Our starting design is a 76-residue helical minibinder, and its target is a TetR family transcriptional regulator from Acetobacterium.

Here is the target sequence: MEKEKPIQKRTIINRQKIITAAKKLFNTKGYYQTNTKEIAKLAGVSTGSFYNYFPDKLEVFREIINDHLLENSASLLDLINALNERPEQARESMIRYIHDGMDTAYKNLVMFQDYDSLVIAYPELGTTVNAVTNEIMAALHNFCTQSPHVKRRTANPLVMSQMTFFMVQGISIFISKLPDDIDKNEYEEQLAEIAYWYLFGD

And here is the starting binder: SSSSIASILSSLFNSGEKYFFFVFIIIILEFFLDELSEEDKEELRELLDETEEMVSKMMNPDFIKQFYDWARKKLE

None of these binders has been made or tested, so every structure and binding effect is a prediction.

Let's see how the binder sits; any residue I number above 100 is the target's. The binder's second helix lays Tyr19, Phe20, Phe22, Val23, Ile26 and Ile27 along a largely hydrophobic target helix, around Met163, Phe166, Met167 and Gly170. Nearby, binder Lys18 forms a salt bridge with Asp116. Further along the binder, Met58 rests on Ile120, Asn60 hydrogen-bonds to Asn130, Thr133 and Asn134, and the fourth helix adds aromatic packing through Phe63, Phe67 and Trp70.

We compare each candidate with the parent sequence, meaning the best design so far.

## Candidate 1: F20L/V23F/I26M/K57I

With F20L/V23F/I26M/K57I, predicted binding comes out stronger than for the starting design. Binder Phe23 puts a larger side chain against valine's old partners, Met163, Phe166 and Met167. The longer, flexible Met26 keeps isoleucine's contacts and reaches Val159, while Leu20 still covers Gly170 and Ile171. Position 57 only grazes the target, before and after. Elsewhere, binder Glu17 gains a salt bridge with Lys177.

Fuller hydrophobic packing is a plausible explanation, though we can't credit any single swap. All four go into the parent sequence.

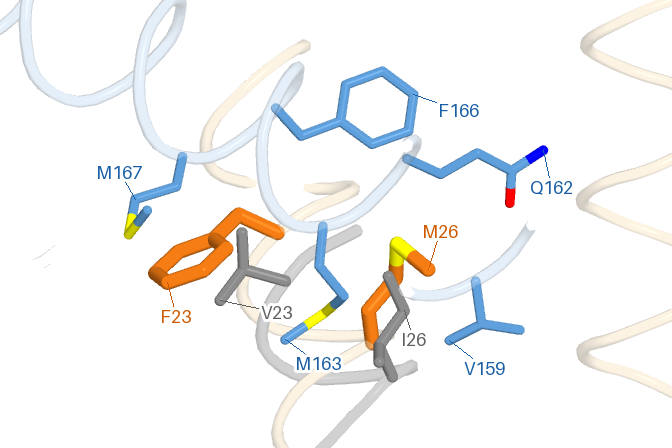
I26M and V23F beside target Val159, Gln162, Met163, Phe166 and Met167, with old side chains gray, new ones orange and target residues blue. Dashes in these pictures mark polar contacts in a single prediction; the text follows the consensus of the predictions, so the two can differ.

## Candidate 2: K18E

The K18E variant's modelled engagement with the target likely fades. Lys18, on the binder's second helix, pairs with target Asp116, whereas glutamate finds no lasting partner. We have put a negative charge near another negative charge, and the lost attraction probably explains the decline. We keep lysine.

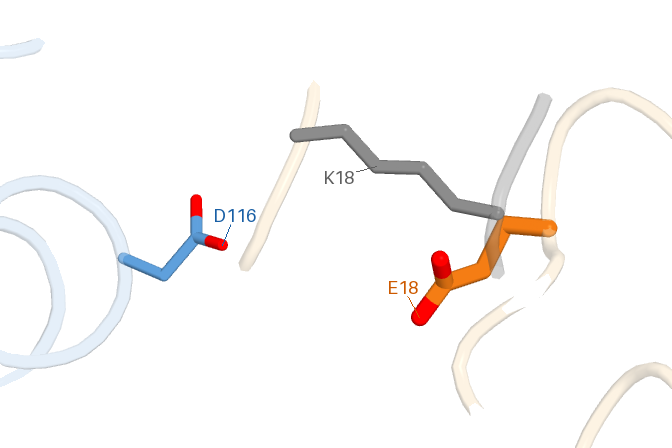
K18E beside target Asp116.

## Candidate 3: L20H/F23K

Honestly, the L20H/F23K mutant looks like a big step backward in predicted binding. In the parent sequence, these side chains cover the target's nonpolar stretch from Met163 to Ile171. The variant can't be placed reliably, so we have no new contacts to read. My inference is that burying polar histidine and charged lysine there costs too much, since both must shed water. Neither swap stays.

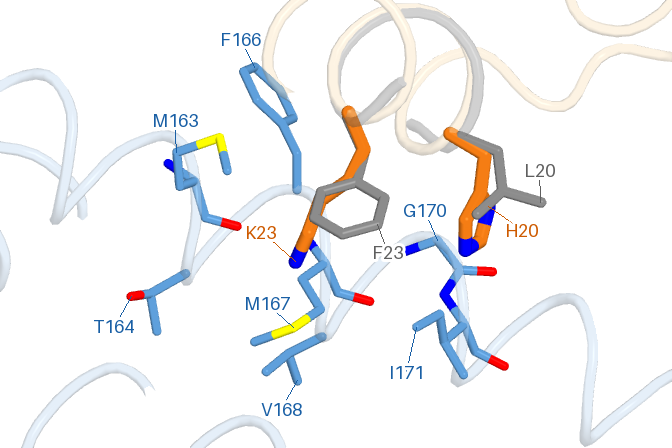
L20H/F23K laid onto the parent's pose, near target Met163, Phe166, Met167, Gly170 and Ile171.

## Candidate 4: E17V

Predicted binding to the target after E17V: sharply reduced. Glu17 sits in a binder loop and pairs with target Lys177. Valine, short and uncharged, merely brushes Gly170 and Ile173. It seems we give up a salt bridge and get almost no packing in return, so glutamate stays.

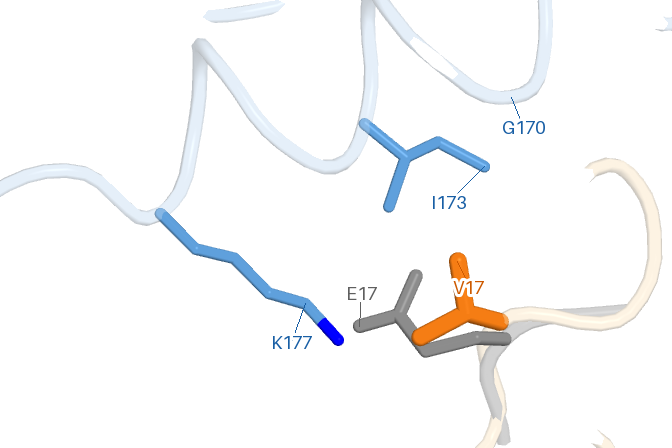
E17V with target Gly170, Ile173 and Lys177.

## Candidate 5: E17S/E30R

Under E17S/E30R, binding to the target is predicted to be worse. Binder Ser17 loses the bridge to Lys177 and finds nothing to replace it. Down the second helix, Arg30 trades glutamate's packing against Val159 for a hydrogen bond to the backbone of Arg153. The result fits a useful charge pair at 17, but we can't separate the two swaps, and both are dropped.

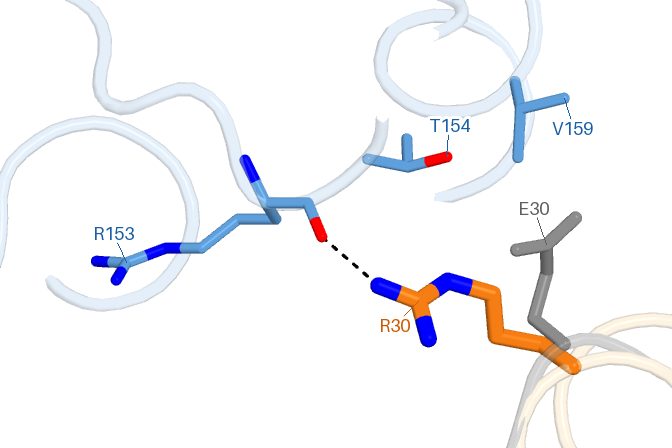
E30R near target Arg153, Thr154 and Val159.

## Candidate 6: Y19F/F22L

The Y19F/F22L variant is about level with the parent sequence in computed binding. Binder Phe19 meets the same residues as tyrosine, namely Phe165, Phe166, Gln169 and Ile173, and Leu22 still leans on Phe166. That suggests neither the hydroxyl at 19 nor the ring at 22 is essential. With no gain, the parent sequence stands.

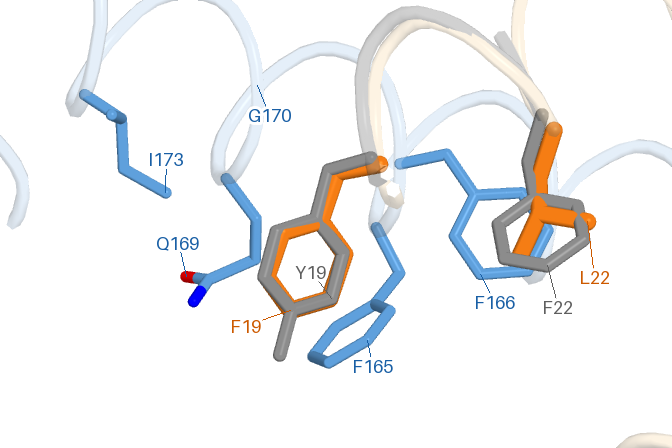
Y19F/F22L against target Phe165, Phe166, Gln169, Gly170 and Ile173.

## Candidate 7: F22L/F23L/M26V/M58F

With F22L/F23L/M26V/M58F, predicted binding comes out weaker than for the parent sequence. Both new leucines keep their target partners, as does Phe58 on the binder's third helix. Val26, however, falls short of Val159 and Gln162. Three side chains on the second helix shrink together, so thinner packing is a reasonable guess, though Phe58 could contribute too. We keep none of these.

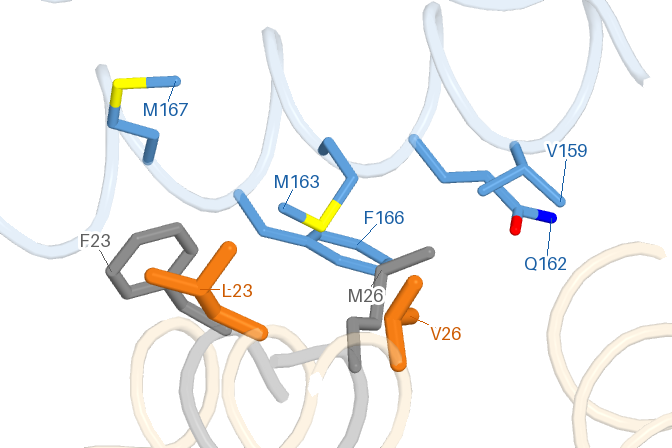
M26V and F23L facing target Val159, Gln162, Met163, Phe166 and Met167.

## Candidate 8: D62L

The D62L variant's modelled engagement with the target likely remains steady. Position 62, on the binder's fourth helix, only skims target Asn134 as either aspartate or leucine, which may be why removing a charge matters so little. Neighbouring Phe63 picks up Phe165 without evident benefit, and aspartate stays.

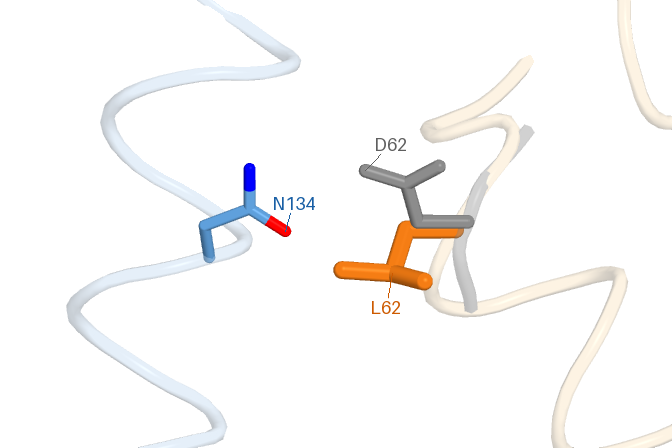
D62L next to target Asn134.

## Candidate 9: E17Y/F22I/M26A/F31Y

Honestly, the E17Y/F22I/M26A/F31Y mutant looks like a step backward in the prediction. It does make new contacts: binder Tyr17 lies against Ile173, Phe174 and Lys177, and Tyr31 settles onto Met163, which phenylalanine hardly reaches. Ile22 holds on to Phe166.

But the salt bridge at 17 is gone, and little Ala26 retains only Met163, giving up Val159, Gln162 and Phe166. Apparently the added packing at the edges can't repay the losses. The parent sequence stands.

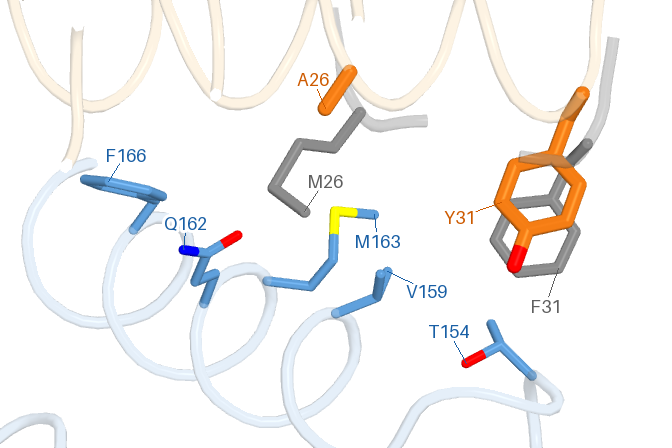
M26A and F31Y with target Thr154, Val159, Gln162, Met163 and Phe166.

## Candidate 10: F23V/M58F

Expected binding to the target after F23V/M58F: greatly reduced. In the parent sequence, Phe23 covers Met163, Phe166 and Met167, while Met58 touches Asp116, Val119 and Ile120. No trustworthy arrangement emerges for the variant. Valine may underfill the central patch, or a rigid ring may fit poorly at 58, but we can't tell which. Both swaps are discarded.

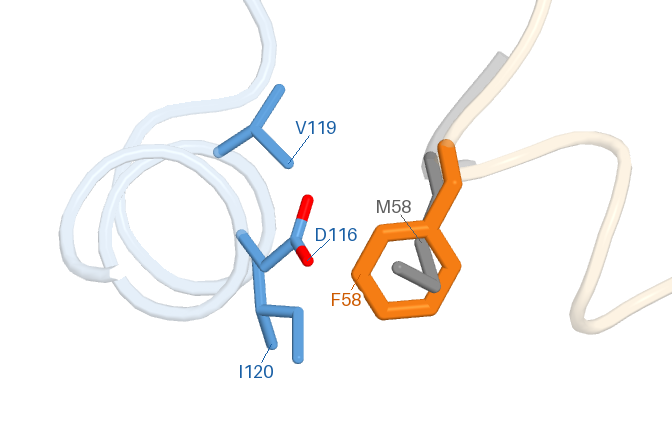
M58F near target Asp116, Val119 and Ile120.

## Candidate 11: L20I/M26I

Under L20I/M26I, computed binding is far worse. The parent's Leu20 lies on Gly170 and Ile171, and its Met26 stretches from Val159 to Phe166; where the variant sits is uncertain. Isoleucine branches right beside the backbone, so it may fit differently despite being similarly greasy. Still, the starting design accommodates Ile26, and the contacts don't explain so large a drop. We leave both swaps behind.

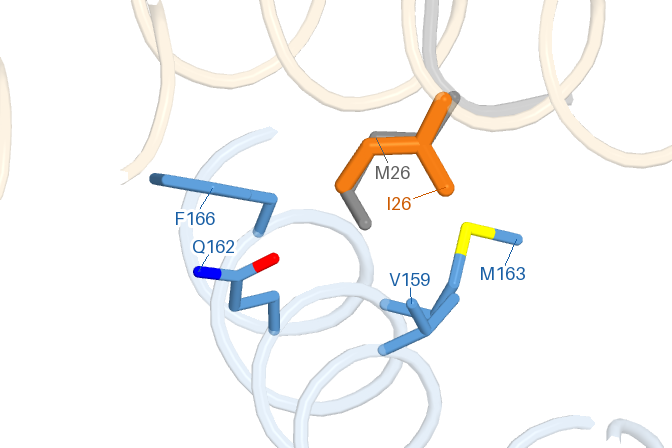
M26I beside target Val159, Gln162, Met163 and Phe166.

## Candidate 12: K18R/Y19I/L20N/F23L

The K18R/Y19I/L20N/F23L variant is predicted to be a much weaker binder than the parent sequence. Again we have no dependable placement. Arginine preserves the charge that pairs with target Asp116, but the binder loses two rings that meet Phe166, and polar asparagine replaces the leucine facing Gly170 and Ile171. Together these probably erode the hydrophobic face, and none is carried forward.

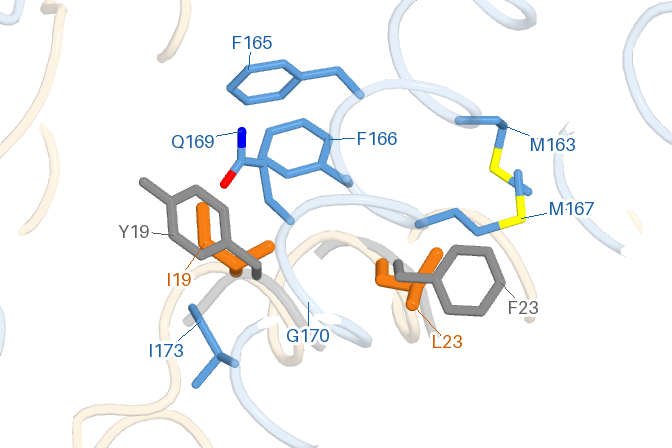
Y19I and F23L with target Met163, Phe165, Phe166, Met167, Gln169, Gly170 and Ile173.

## Candidate 13: I27L

With I27L, predicted binding comes out stronger than for the parent sequence. Either side chain rests on target Met163; we have simply moved the branch one carbon outward. Along the same binder helix, Glu30 gains Thr154 and Phe31 gains Met163, while elsewhere Met58 loses Val119 and Phe67 loses Phe166. Leucine generally suits helices better and may let this stretch settle more snugly. It joins the parent sequence.

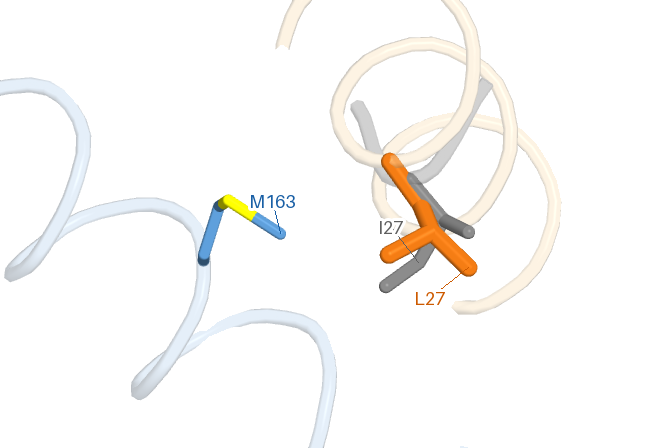
I27L against target Met163.

## Candidate 14: V55I/I64L

The V55I/I64L variant's modelled engagement with the target likely intensifies. Notice that these positions, on the binder's third and fourth helices, make no sustained target contact before or after. The changes appear around them: binder Pro61 now meets Thr133, and Asp62 gains packing and a backbone hydrogen bond with Asn134. Meanwhile Asn60 gives up its bond to Asn134, and Glu30 leaves Val159.

The effect is presumably indirect, perhaps internal repacking that shifts the loop between those helices. We carry both swaps forward.

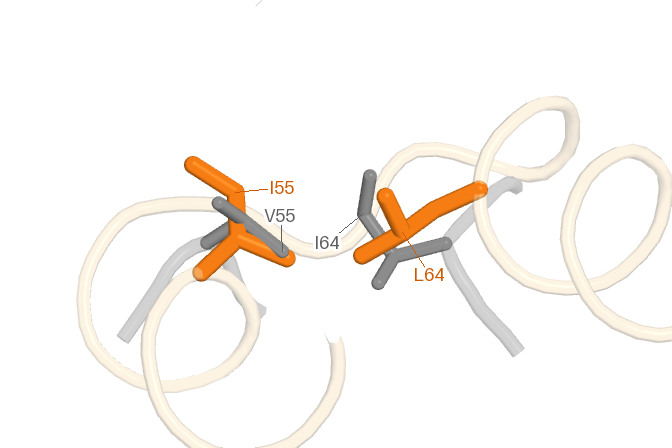
V55I/I64L, with no target residue near enough to draw.

## Candidate 15: L20I/N60I/D62N/F63R

Honestly, the L20I/N60I/D62N/F63R mutant looks like a major setback for predicted binding. Binder Ile20 loses Ile171, Ile60 loses the backbone bond to Asn130, and Asn62 keeps only a backbone bond with Asn134. Arg63 hydrogen-bonds to Asn134, His141 and Gln162 and still touches Met137, but abandons phenylalanine's contacts with Thr133 and Phe166. New hydrogen bonds must compete with water, and here they apparently don't offset what is lost. The parent sequence stands.

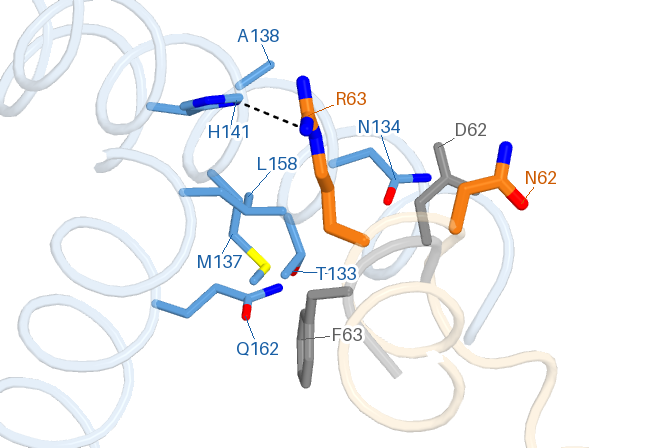
F63R and D62N among target Thr133, Asn134, Met137, Ala138, His141, Leu158 and Gln162.

## Candidate 16: L33G

Predicted binding to the target after L33G: reduced, tentatively. Neither residue holds a target contact from this spot on the binder's second helix. Yet binder Met58, Pro61 and Gln66 lose their respective contacts with Asp116, Thr133 and Gln162, even as Phe63 gains others. Glycine is flexible and has no side chain to pack, so it may loosen the supporting fold. Leucine stays.

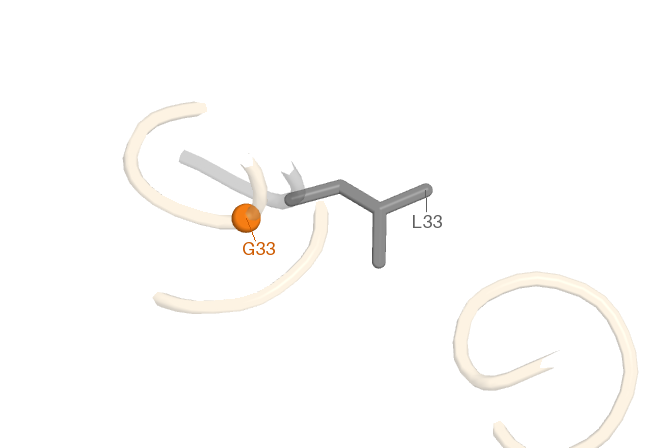
L33G, with no target residue close enough to show.

## Candidate 17: L20V

Under L20V, binding to the target is expected to be worse. Binder Leu20 touches both Gly170 and Ile171, while the shorter valine reaches only Gly170. Pro61 also loses Thr133, and Gln66 its bond to Gln162. Taken with the two candidates carrying Ile20, this suggests that branching next to the backbone suits the site poorly. We keep leucine.

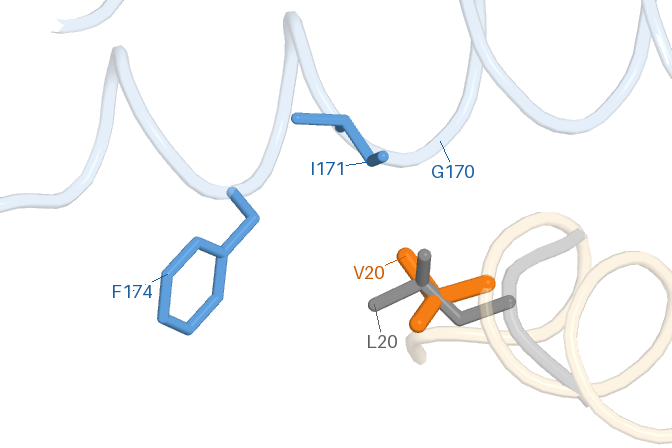
L20V near target Gly170, Ile171 and Phe174.

## What the predictions favor

Our best design is candidate 14, which carries F20L/V23F/I26M/I27L/V55I/K57I/I64L. It is predicted to bind far better than the start, and its interface is modelled with confidence.

Here is its sequence: SSSSIASILSSLFNSGEKYLFFFFIMLILEFFLDELSEEDKEELRELLDETEEMISIMMNPDFLKQFYDWARKKLE

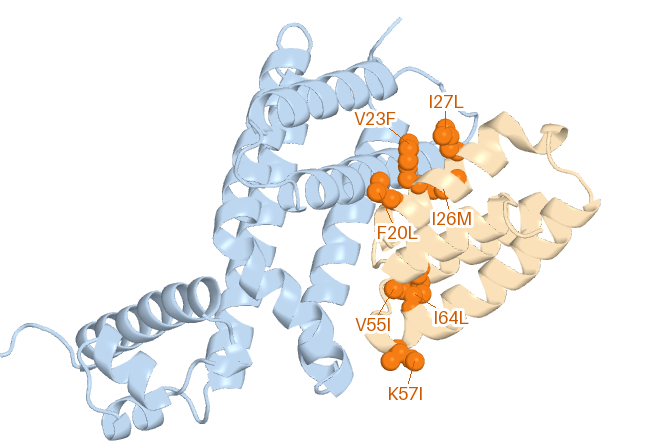
The whole final complex, with the target pale blue, the binder pale orange and side chains that differ from the start as orange spheres.

So what does this target want? The predictions favor a well-filled hydrophobic helix face against its Met163, Phe166 and Met167. On the binder, that means leucine at 20 and 27 and, judging from combined swaps, a large ring at 23 and a long, flexible methionine at 26. Positions 19 and 22 seem more forgiving, accepting phenylalanine and leucine together.

Around that core, the predictions favor acidic Glu17 opposite target Lys177, and lysine over glutamate at 18, although its salt bridge is absent from the final model. Binder Met58, Phe63 and Trp70 add nonpolar packing, while Asn60, Asp62 and Gln66 supply hydrogen bonds. Supporting residues appear to matter too, notably Leu33 and the Ile55 and Leu64 pairing.

And the predictions advise against putting polar or charged groups into the hydrophobic face, shrinking its central side chains, using valine or isoleucine at 20, giving up the charge at 17, or placing glycine at 33 in the helix that carries so much of the interface.